Changing an antibody Fv against a bacterial acylphosphatase

The starting design was an antibody Fv set against a helical face and neighbouring loops of an acylphosphatase from Bacillaceae. All structures and binding effects here are computed estimates that would still need confirming by experiment.

Target: METKRLLVFGNTQGVGFRKYTRKVAYLYNIAGWVQNKPDGSVEIVAQGSSEMMELFIEKVKKGPKKAIVSKVNVLSVNCNKNYKAFKILRK

Starting design: VH: EVQLQQSGPELVKPGASVKVSCKASGYNFTDSMIYWVKQNHGESLEWIAYIRVRFDTPFYNQKFQGKATVTLDKSSSTAFMHLNSLTSEDSAVYYCARLLLYFDFWGQGTLVTVSA VL: QAVVTQESALTTSPGETVTLTCRSSTGAITTATDVNWVQEKPDHLFSGLIGVTNRRVPGVPARFSGSLTGDKAVLTITGAQTEDEAIYFCALRYGTNAVFGGGTKLTVL

Predicted starting complex, target first:
Amino acid sequence: METKRLLVFGNTQGVGFRKYTRKVAYLYNIAGWVQNKPDGSVEIVAQGSSEMMELFIEKVKKGPKKAIVSKVNVLSVNCNKNYKAFKILRK
Amino acid sequence: EVQLQQSGPELVKPGASVKVSCKASGYNFTDSMIYWVKQNHGESLEWIAYIRVRFDTPFYNQKFQGKATVTLDKSSSTAFMHLNSLTSEDSAVYYCARLLLYFDFWGQGTLVTVSA
Amino acid sequence: QAVVTQESALTTSPGETVTLTCRSSTGAITTATDVNWVQEKPDHLFSGLIGVTNRRVPGVPARFSGSLTGDKAVLTITGAQTEDEAIYFCALRYGTNAVFGGGTKLTVL
């Protein structure tokens, strides 16, 4: 069980990226959340097994058809919170 | 070695309920999803539900909402499927299957026969 | 819900290459779709062959490969063997759904 924080850069807002991310998260048994950031990037917190995390990150790097993903920063984080769903966070 | 051992066959009357068990061994149960699949007489397969073991979170095929309920006992590494209000259309073989990356291991099947 | 279509039956001979196809009624298979191939041998013996579209389950012979071609998923058996006589199901996983195809009965003569 590991927790990763992803920062996704490129043309990633307004292209269905958050809905795509949630679909992929459920596909690979990932819990956490995704949100748009004011700077135009997308932030993801993901929890899951190492194997499923690798697949999840691979799909995030591809993105949905209309997105252009130029860079994904992946950070391992210590997290005492256990997520049970994958949510789209809105402001 | 990975095994999924299902409970034995059930012969029941219309209107009754059954609870099918699927005991997992040989791997870390919480890393997987357990799928429940119905095989009809025409040999077609239909997914019923799955449960994300780590989160104790079930997801249902809309066709089986209200018919099936899936649960876990993590201490015994066992998944359960409860079928209610049985009719002859529910007579089938029911499988559990593990998903980590793929549907790699399947239970042996549980025959449920609904007969008046 | 989507209908997943497969050939109902195919016949091949030992040593030949055979392809099985899998299509969705609701459109093209996307990057958010995982394709699984499952084999059913006599006595209702199910085992996985392929997941994540093209990844072989450990222990599955190299003659089995999965791919996407156009709008369909394909299972290829290169150099079919008599023990490959079985029913082959594809399953499309996307979001919280899974949909199985009707299965292809492969006869090896």
């Amino acid at each position: 069980m590991e927790t990763k924080r992803l920062l996704v850069f490129g043309n990633t807002q307004g292209v269905g990226f958050r809905k795509y991310t949630r679909k992929v998260a459920y596909l690979y048994n990932i819990a956490g959340w995704v949100q748009n950031k004011p700077d135009g990037s997308v932030e993801i917190v993901a929890q899951g097994s190492s194997e499923m995390m690798e697949l999840f990150i691979e799909k995030v790097k591809k993105g949905p058809k209309k997105a252009i993903v130029s860079k994904v920063n992946v950070l391992s984080v210590n997290c005492n919170k256990n997520y049970k769903a994958f949510k789209i966070l809105r402001k | 070695e990975v095994q999924l051992q299902q409970s034995g066959p059930e012969l029941v009357k219309p209107g009754a309920s059954v609870k099918v068990s699927c005991k997992a061994s040989g791997y870390n149960f919480t890393d997987s999803m357990i799928y429940w699949v119905k095989q009809n007489h025409g040999e077609s397969l239909e997914w019923i539900a799955y449960i994300r073991v780590r989160f104790d979170t079930p997801f249902y095929n809309q066709k089986f909402q209200g018919k099936a309920t899936v649960t876990l006992d993590k201490s015994s590494s066992t998944a359960f499927m409860h079928l209610n209000s049985l009719t002859s259309e529910d007579s089938a073989v029911y499988y559990c299957a593990r998903l980590l990356l793929y549907f790699d291991f399947w239970g042996q099947g549980t025959l449920v026969t609904v007969s008046a | 819900q989507a209908v997943v279509t497969q050939e109902s039956a195919l016949t091949t001979s030992p040593g030949e290459t055979v392809t099985l196809t899998c299509r969705s009624s609701t459109g093209a298979i996307t990057t958010a779709t995982d394709v699984n191939w499952v084999q059913e041998k006599p006595d209702h013996l199910f085992s996985g062959l392929i997941g994540v579209t093209n990844r072989r389950v450990p222990g599955v012979p190299a003659r089995f490969s999965g791919s996407l071609t156009g709008d369909k998923a394909v299972l290829t058996i290169t150099g079919a063997q008599t023990e490959d006589e079985a029913i082959y199901f594809c399953a499309l996983r996307y979001g919280t759904n899974a949909v199985f195809g009707g299965g292809t009965k492969l006869t090896v003569l």

Binder residues carry H: or L: for the heavy or light chain, and target residues have no prefix. Numbering is sequential along each chain.

The heavy chain covered the target's loops, with H:Met33 against Asn29, H:Arg54 against Met1, and H:Phe55 across Asn29, Ala31, Tyr83 and Lys84. H:Arg52 and H:Phe59 reached helical Tyr26. The light chain lay along the helices, where L:Arg93 held Leu27, L:Asp34 hydrogen-bonded to Tyr28, and L:Arg55 paired with Glu58. Each mutant was made from, and compared with, the best design so far, called the incumbent.

The first mutant carried H:L101A, and the predicted outcome for binding was a large improvement. In CDR-H3, the leucine had packed against helical Met52 and Leu55, whereas alanine only grazed them and Glu51. Meanwhile L:Asp34 gained a salt bridge to Lys59. Removing bulk may have let the Fv settle more favorably against the helix. This mutant became the incumbent.

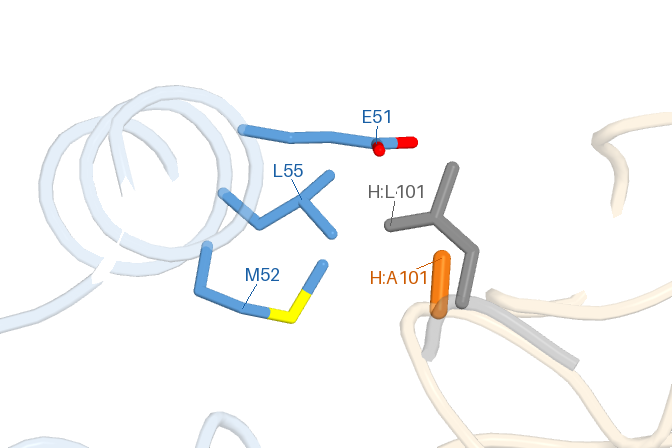
H:L101A beside Glu51, Met52 and Leu55, with the old side chain gray, the new one orange and target residues blue. Each close-up shows one of several predicted models, with close polar atoms joined by dashes; the text goes by what most predictions agree on, which may be fewer bonds.

H:R52N gave a large predicted loss of affinity. This CDR-H2 arginine had rested on Tyr26 while hydrogen-bonding to Asn29 and the Ile30 backbone. Asparagine bonded only to the Tyr26 backbone, and the pose shifted, making new heavy-chain contacts but loosening the light chain from Tyr20 and Tyr28. The shorter side chain probably could not span both helix and loop.

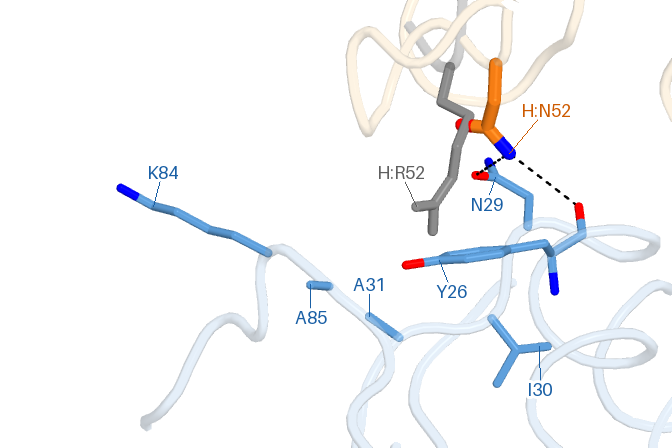
H:R52N with Tyr26, Asn29, Ile30, Ala31, Lys84 and Ala85.

For H:F59Y+L:G95S, the binding outlook was likely negative. Tyrosine largely gave up the packing that CDR-H2's phenylalanine had made on Tyr26. In CDR-L3, serine, like glycine, only brushed Lys23, Tyr26 and Leu27. Poorer ring packing was a plausible cause, but the two changes could not be separated.

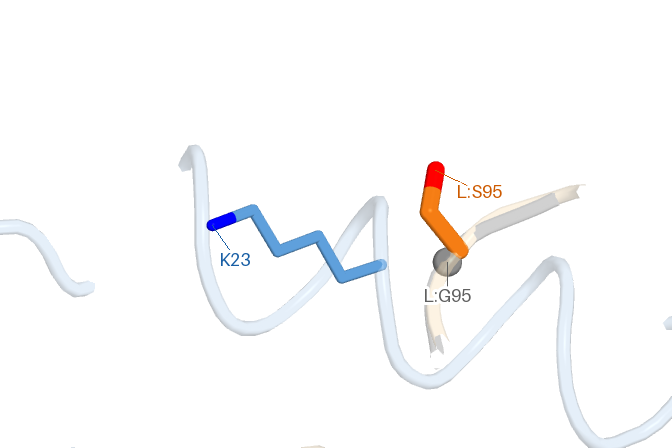
L:G95S near Lys23.

L:R55K was predicted to roughly preserve affinity. In the incumbent, this CDR-L2 arginine made only glancing contact with Leu55, and lysine packed against it. Both offer a long, flexible chain with a positive tip, which may explain the tolerance. The arginine stayed.

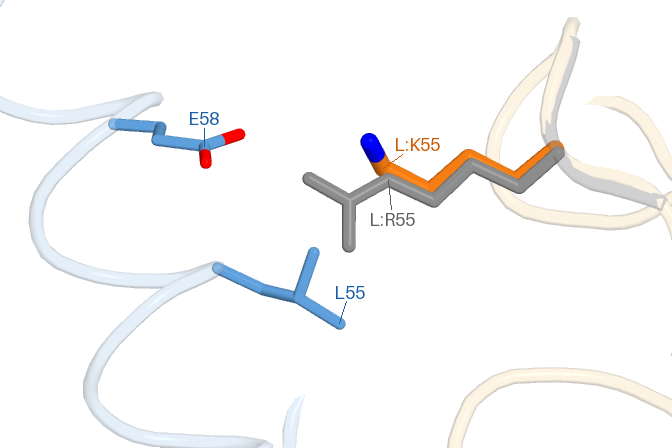
L:R55K beside Leu55 and Glu58.

With L:D34K, engagement with the target was expected to be severely impaired. The CDR-L1 aspartate had packed against and hydrogen-bonded to Tyr28 while pairing with Lys59. The mutant could not be placed reliably, so its contacts were unknown. Putting a positive charge opposite Lys59 would presumably replace attraction with repulsion.

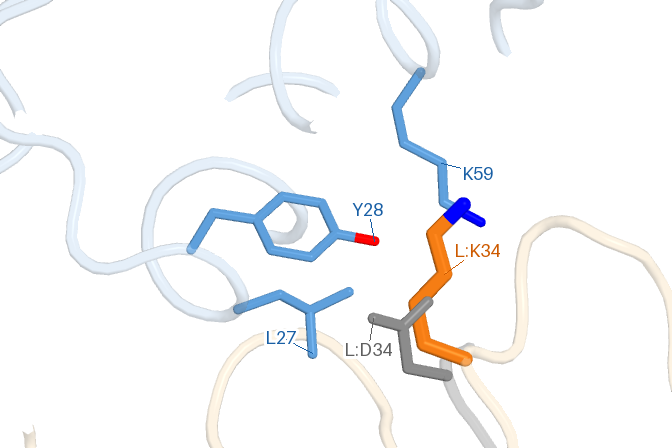
L:D34K, laid onto the earlier design's pose, with Leu27, Tyr28 and Lys59.

Given L:R93L, the mutant was expected to fall far short of the incumbent in binding. The CDR-L3 arginine had lain against Leu27 and hydrogen-bonded to its backbone, near the end of a helix. Leucine has no side-chain donor and scarcely reached Leu27. Some heavy-chain contacts formed, but H:Arg52 lost its bond to Asn29 and H:Phe59 left Tyr26, suggesting that the arginine helped position the wider interface.

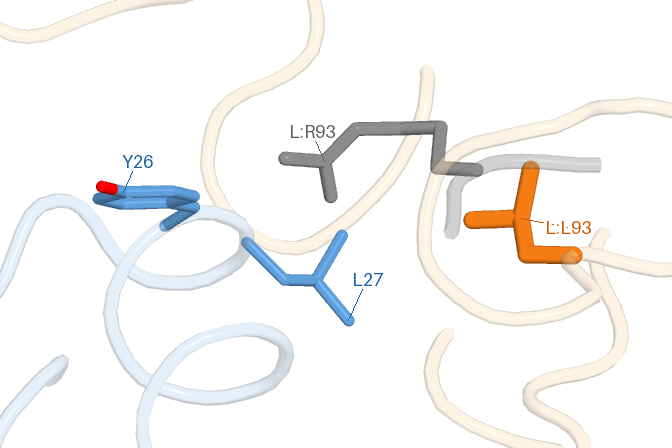
L:R93L beside Tyr26 and Leu27.

The next change was H:R52I, and the predicted outcome was a steep decline in binding. Isoleucine packed on Asn29 but replaced neither arginine's hydrogen bonds nor its contact with Tyr26. L:Asp34 also lost its Tyr28 packing and Lys59 salt bridge. A short hydrophobic group seemed poorly suited to this polar loop.

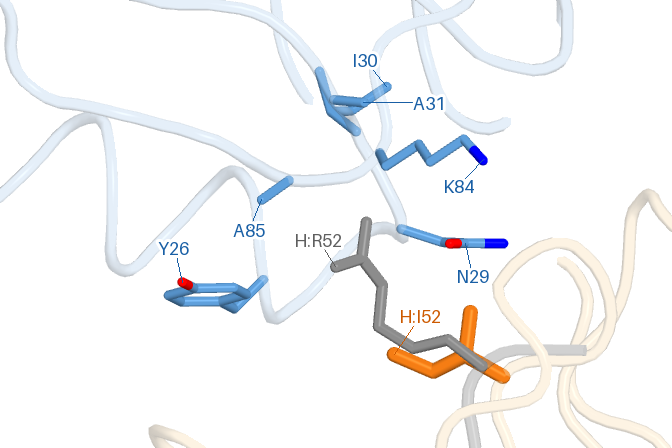
H:R52I with Tyr26, Asn29, Ile30, Ala31, Lys84 and Ala85.

L:T31H gave a predicted gain in affinity. The CDR-L1 threonine had hydrogen-bonded through its own backbone to Lys59, and also to the backbone of Gly63. Histidine kept both bonds and added packing against Tyr20 and Lys62. Its polar ring apparently covered more surface without sacrificing the existing anchors. This mutant became the incumbent.

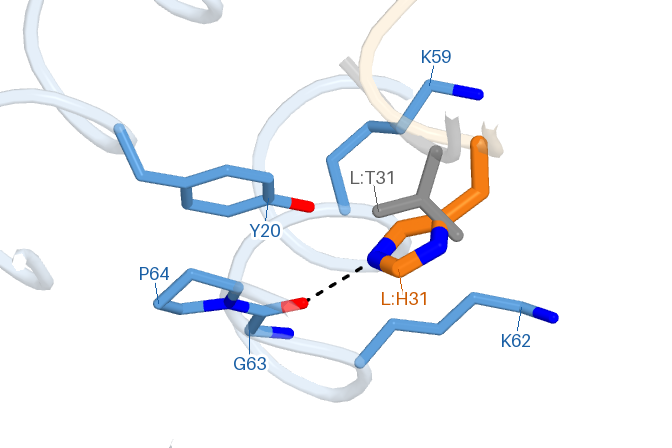
L:T31H with Tyr20, Lys59, Lys62, Gly63 and Pro64.

For L:R93Y+L:G95E, the binding outlook was likely to be strongly negative. Tyrosine still packed on Leu27 but lacked the backbone hydrogen bond, and glutamate only skimmed Lys23. The pose moved: H:Tyr102 gained a bond to Glu51, while the heavy chain loosened from Asn29 and L:His31 left Tyr20. Losing arginine's bond may have contributed, though neither change was isolated.

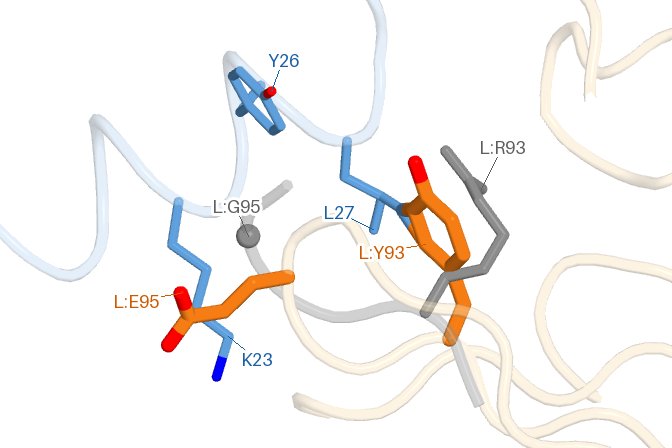
L:R93Y+L:G95E near Lys23, Tyr26 and Leu27.

H:L100I+L:R93K was predicted to lower affinity. In CDR-H3, isoleucine stayed as marginal to Met52 as leucine had been. Lysine retained the positive charge but lost the hydrogen bond and most of the packing at Leu27, and H:Met33 left Asn29. Charge alone seemed insufficient, although the isoleucine might have shared the blame.

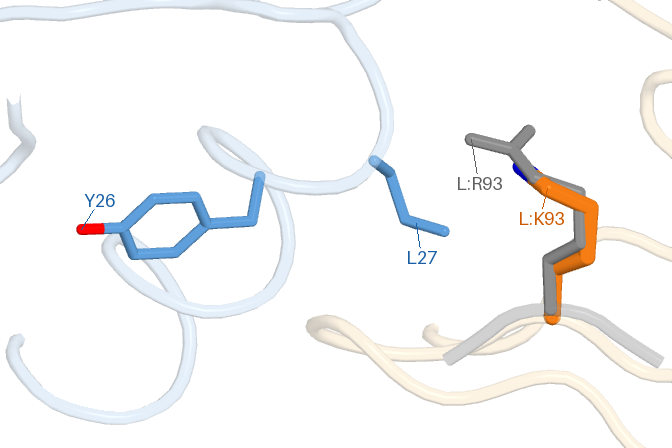
L:R93K beside Tyr26 and Leu27.

With H:R52N+H:L100I, engagement was expected to be greatly impaired. Asparagine kept a hydrogen bond to Asn29 but lost the Tyr26 packing, while isoleucine again hardly met Met52. L:Asp34 traded its Tyr28 and Lys59 interactions for contact with Leu27. The earlier result for H:R52N made that change the likelier cause.

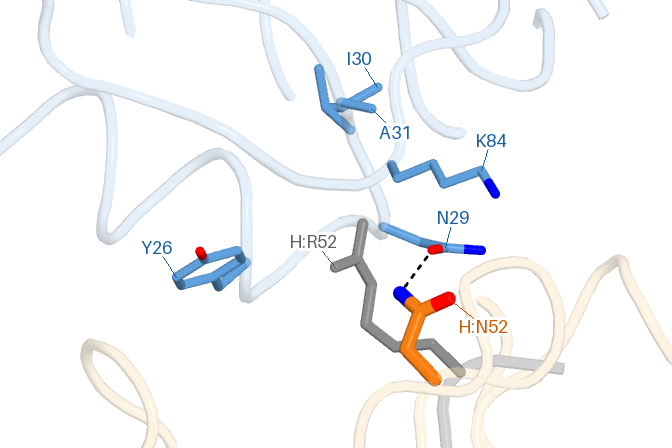
H:R52N with Tyr26, Asn29, Ile30, Ala31 and Lys84.

Given H:F55L, the mutant was expected to fall short of the incumbent in binding. The CDR-H2 phenylalanine had spanned Asn29, Ala31 and Lys84, whereas leucine reached only Lys84. Packing on Asn29 also passed from H:Met33 to H:Arg52. A broad, flat ring probably covered these loops better than a branched chain.

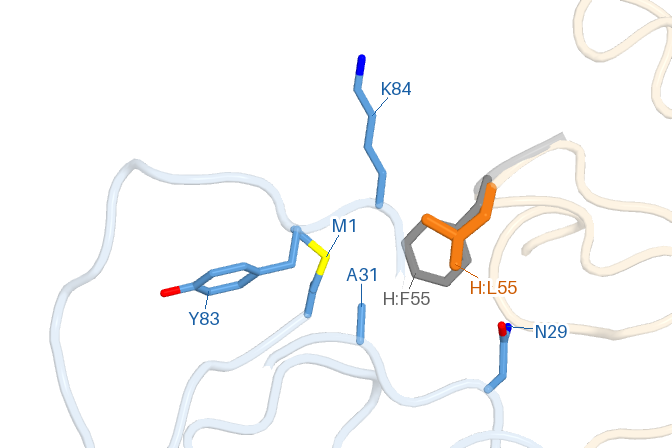
H:F55L with Met1, Asn29, Ala31, Tyr83 and Lys84.

Another mutant carried H:F59W, and the predicted outcome was a sharp decline in binding. Phenylalanine had packed on Tyr26, but tryptophan made no consistent contact with the target. New packing between L:Asp34 and Leu27 did not compensate. The larger ring may not have fitted in an orientation that reached Tyr26.

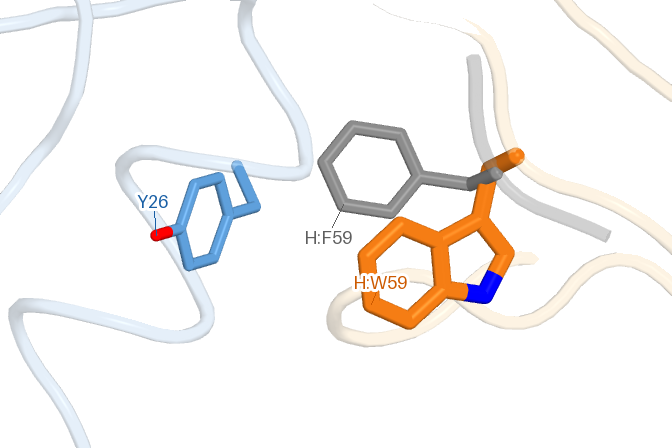
H:F59W near Tyr26.

H:R52N, now alone on the incumbent carrying L:His31, gave a large predicted loss of affinity. Asparagine bonded to Asn29 but did not pack on Tyr26, and H:Phe59 lost Tyr26 too, while L:His31 left Lys62. The decline therefore did not require H:L100I, and bonding to Asn29 was apparently only part of arginine's role.

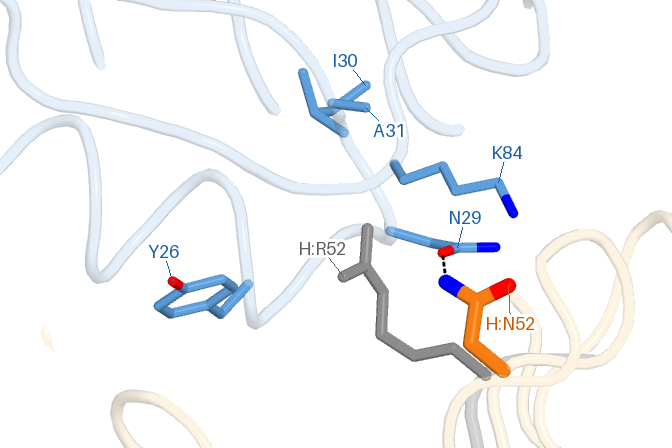
H:R52N with Tyr26, Asn29, Ile30, Ala31 and Lys84.

For H:Y50F+H:F55Y, the binding outlook was likely positive. In CDR-H2, H:Tyr50 had only grazed Tyr26, and phenylalanine there had no lasting target contact. H:Tyr55 kept the ring against Ala31 and Lys84 but no longer packed on Asn29. These contacts did not explain the gain, and neither change could be credited alone. Both passed into the new incumbent.

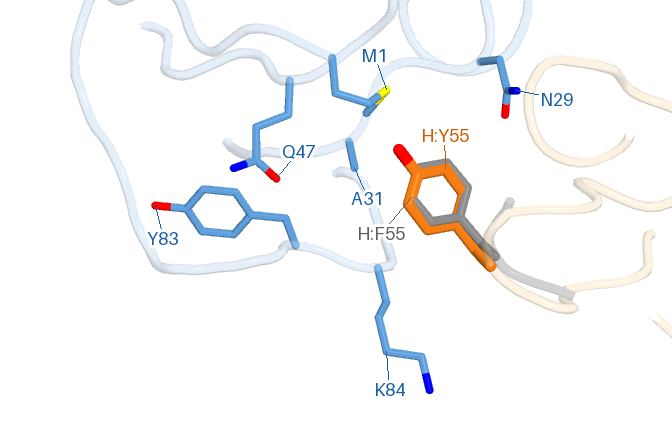
H:F55Y with Met1, Asn29, Ala31, Gln47, Tyr83 and Lys84.

L:R93A was predicted to lower affinity. Alanine lost the backbone hydrogen bond to Leu27 and made little contact with it. Every replacement tried here lacked that bond, whether small, hydrophobic, aromatic or charged, suggesting that arginine's reach and hydrogen-bonding geometry both mattered.

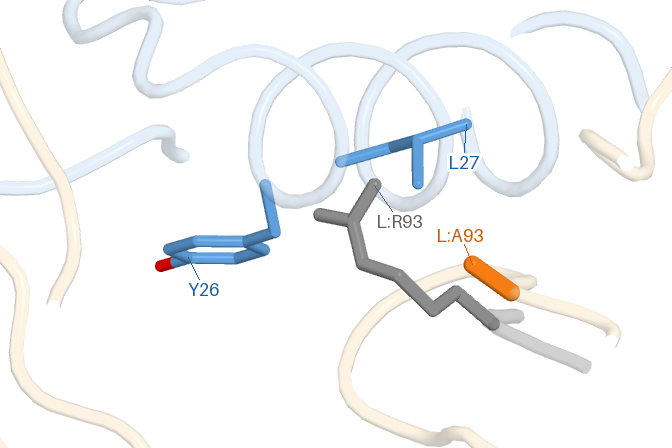
L:R93A beside Tyr26 and Leu27.

With H:R52M, engagement was expected to be impaired. Methionine packed on Asn29 but lost the Tyr26 contact and the hydrogen bonds to Asn29 and Ile30. H:Tyr55 picked up Met1 and a bond to the Gln47 backbone, without making up the difference. A long side chain without arginine's polar tip seemed insufficient.

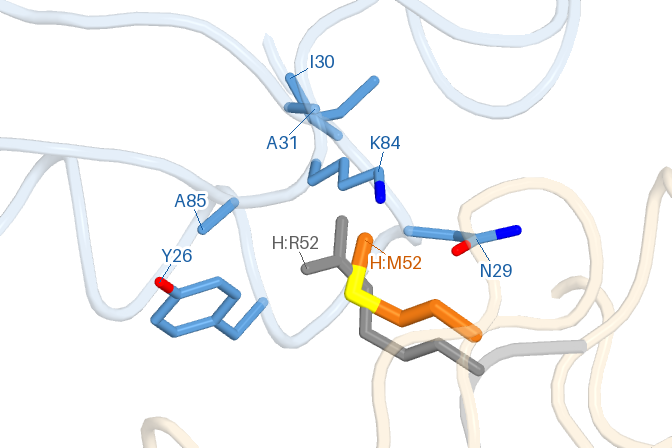
H:R52M with Tyr26, Asn29, Ile30, Ala31, Lys84 and Ala85.

The best design overall was H:Y50F+H:F55Y+H:L101A+L:T31H. It had a confidently modelled interface and was predicted to bind far better than the start.

Final design: VH: EVQLQQSGPELVKPGASVKVSCKASGYNFTDSMIYWVKQNHGESLEWIAFIRVRYDTPFYNQKFQGKATVTLDKSSSTAFMHLNSLTSEDSAVYYCARLLAYFDFWGQGTLVTVSA VL: QAVVTQESALTTSPGETVTLTCRSSTGAITHATDVNWVQEKPDHLFSGLIGVTNRRVPGVPARFSGSLTGDKAVLTITGAQTEDEAIYFCALRYGTNAVFGGGTKLTVL

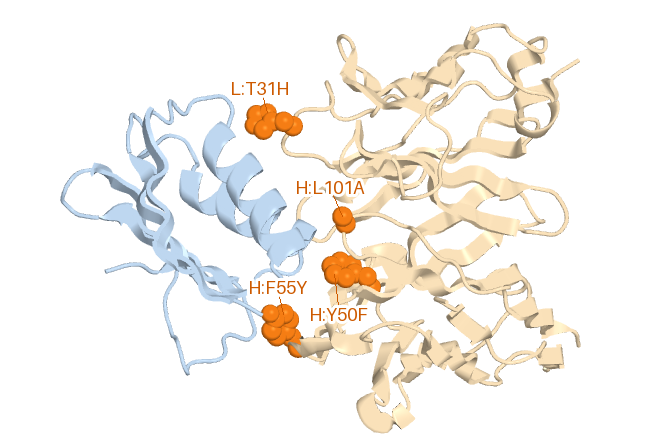
The final complex, with the target pale blue, the binder pale orange, and side chains that differ from the start as orange spheres.

For this target, the predictions favored arginine at H:52 to bridge Tyr26 and the Asn29 loop, arginine at L:93 to bond to the Leu27 backbone, and aspartate at L:34 facing Tyr28 and Lys59. Around these anchors they favored small alanine at H:101 beside Met52, histidine at L:31 against Tyr20 and Lys62, phenylalanine at H:59 on Tyr26, and an aromatic ring at H:55 over Ala31 and Lys84, best as tyrosine together with H:Phe50. L:55 accepted either arginine or lysine. They argued against replacing either anchoring arginine, reversing the charge opposite Lys59, enlarging the ring at H:59, or giving up the ring at H:55.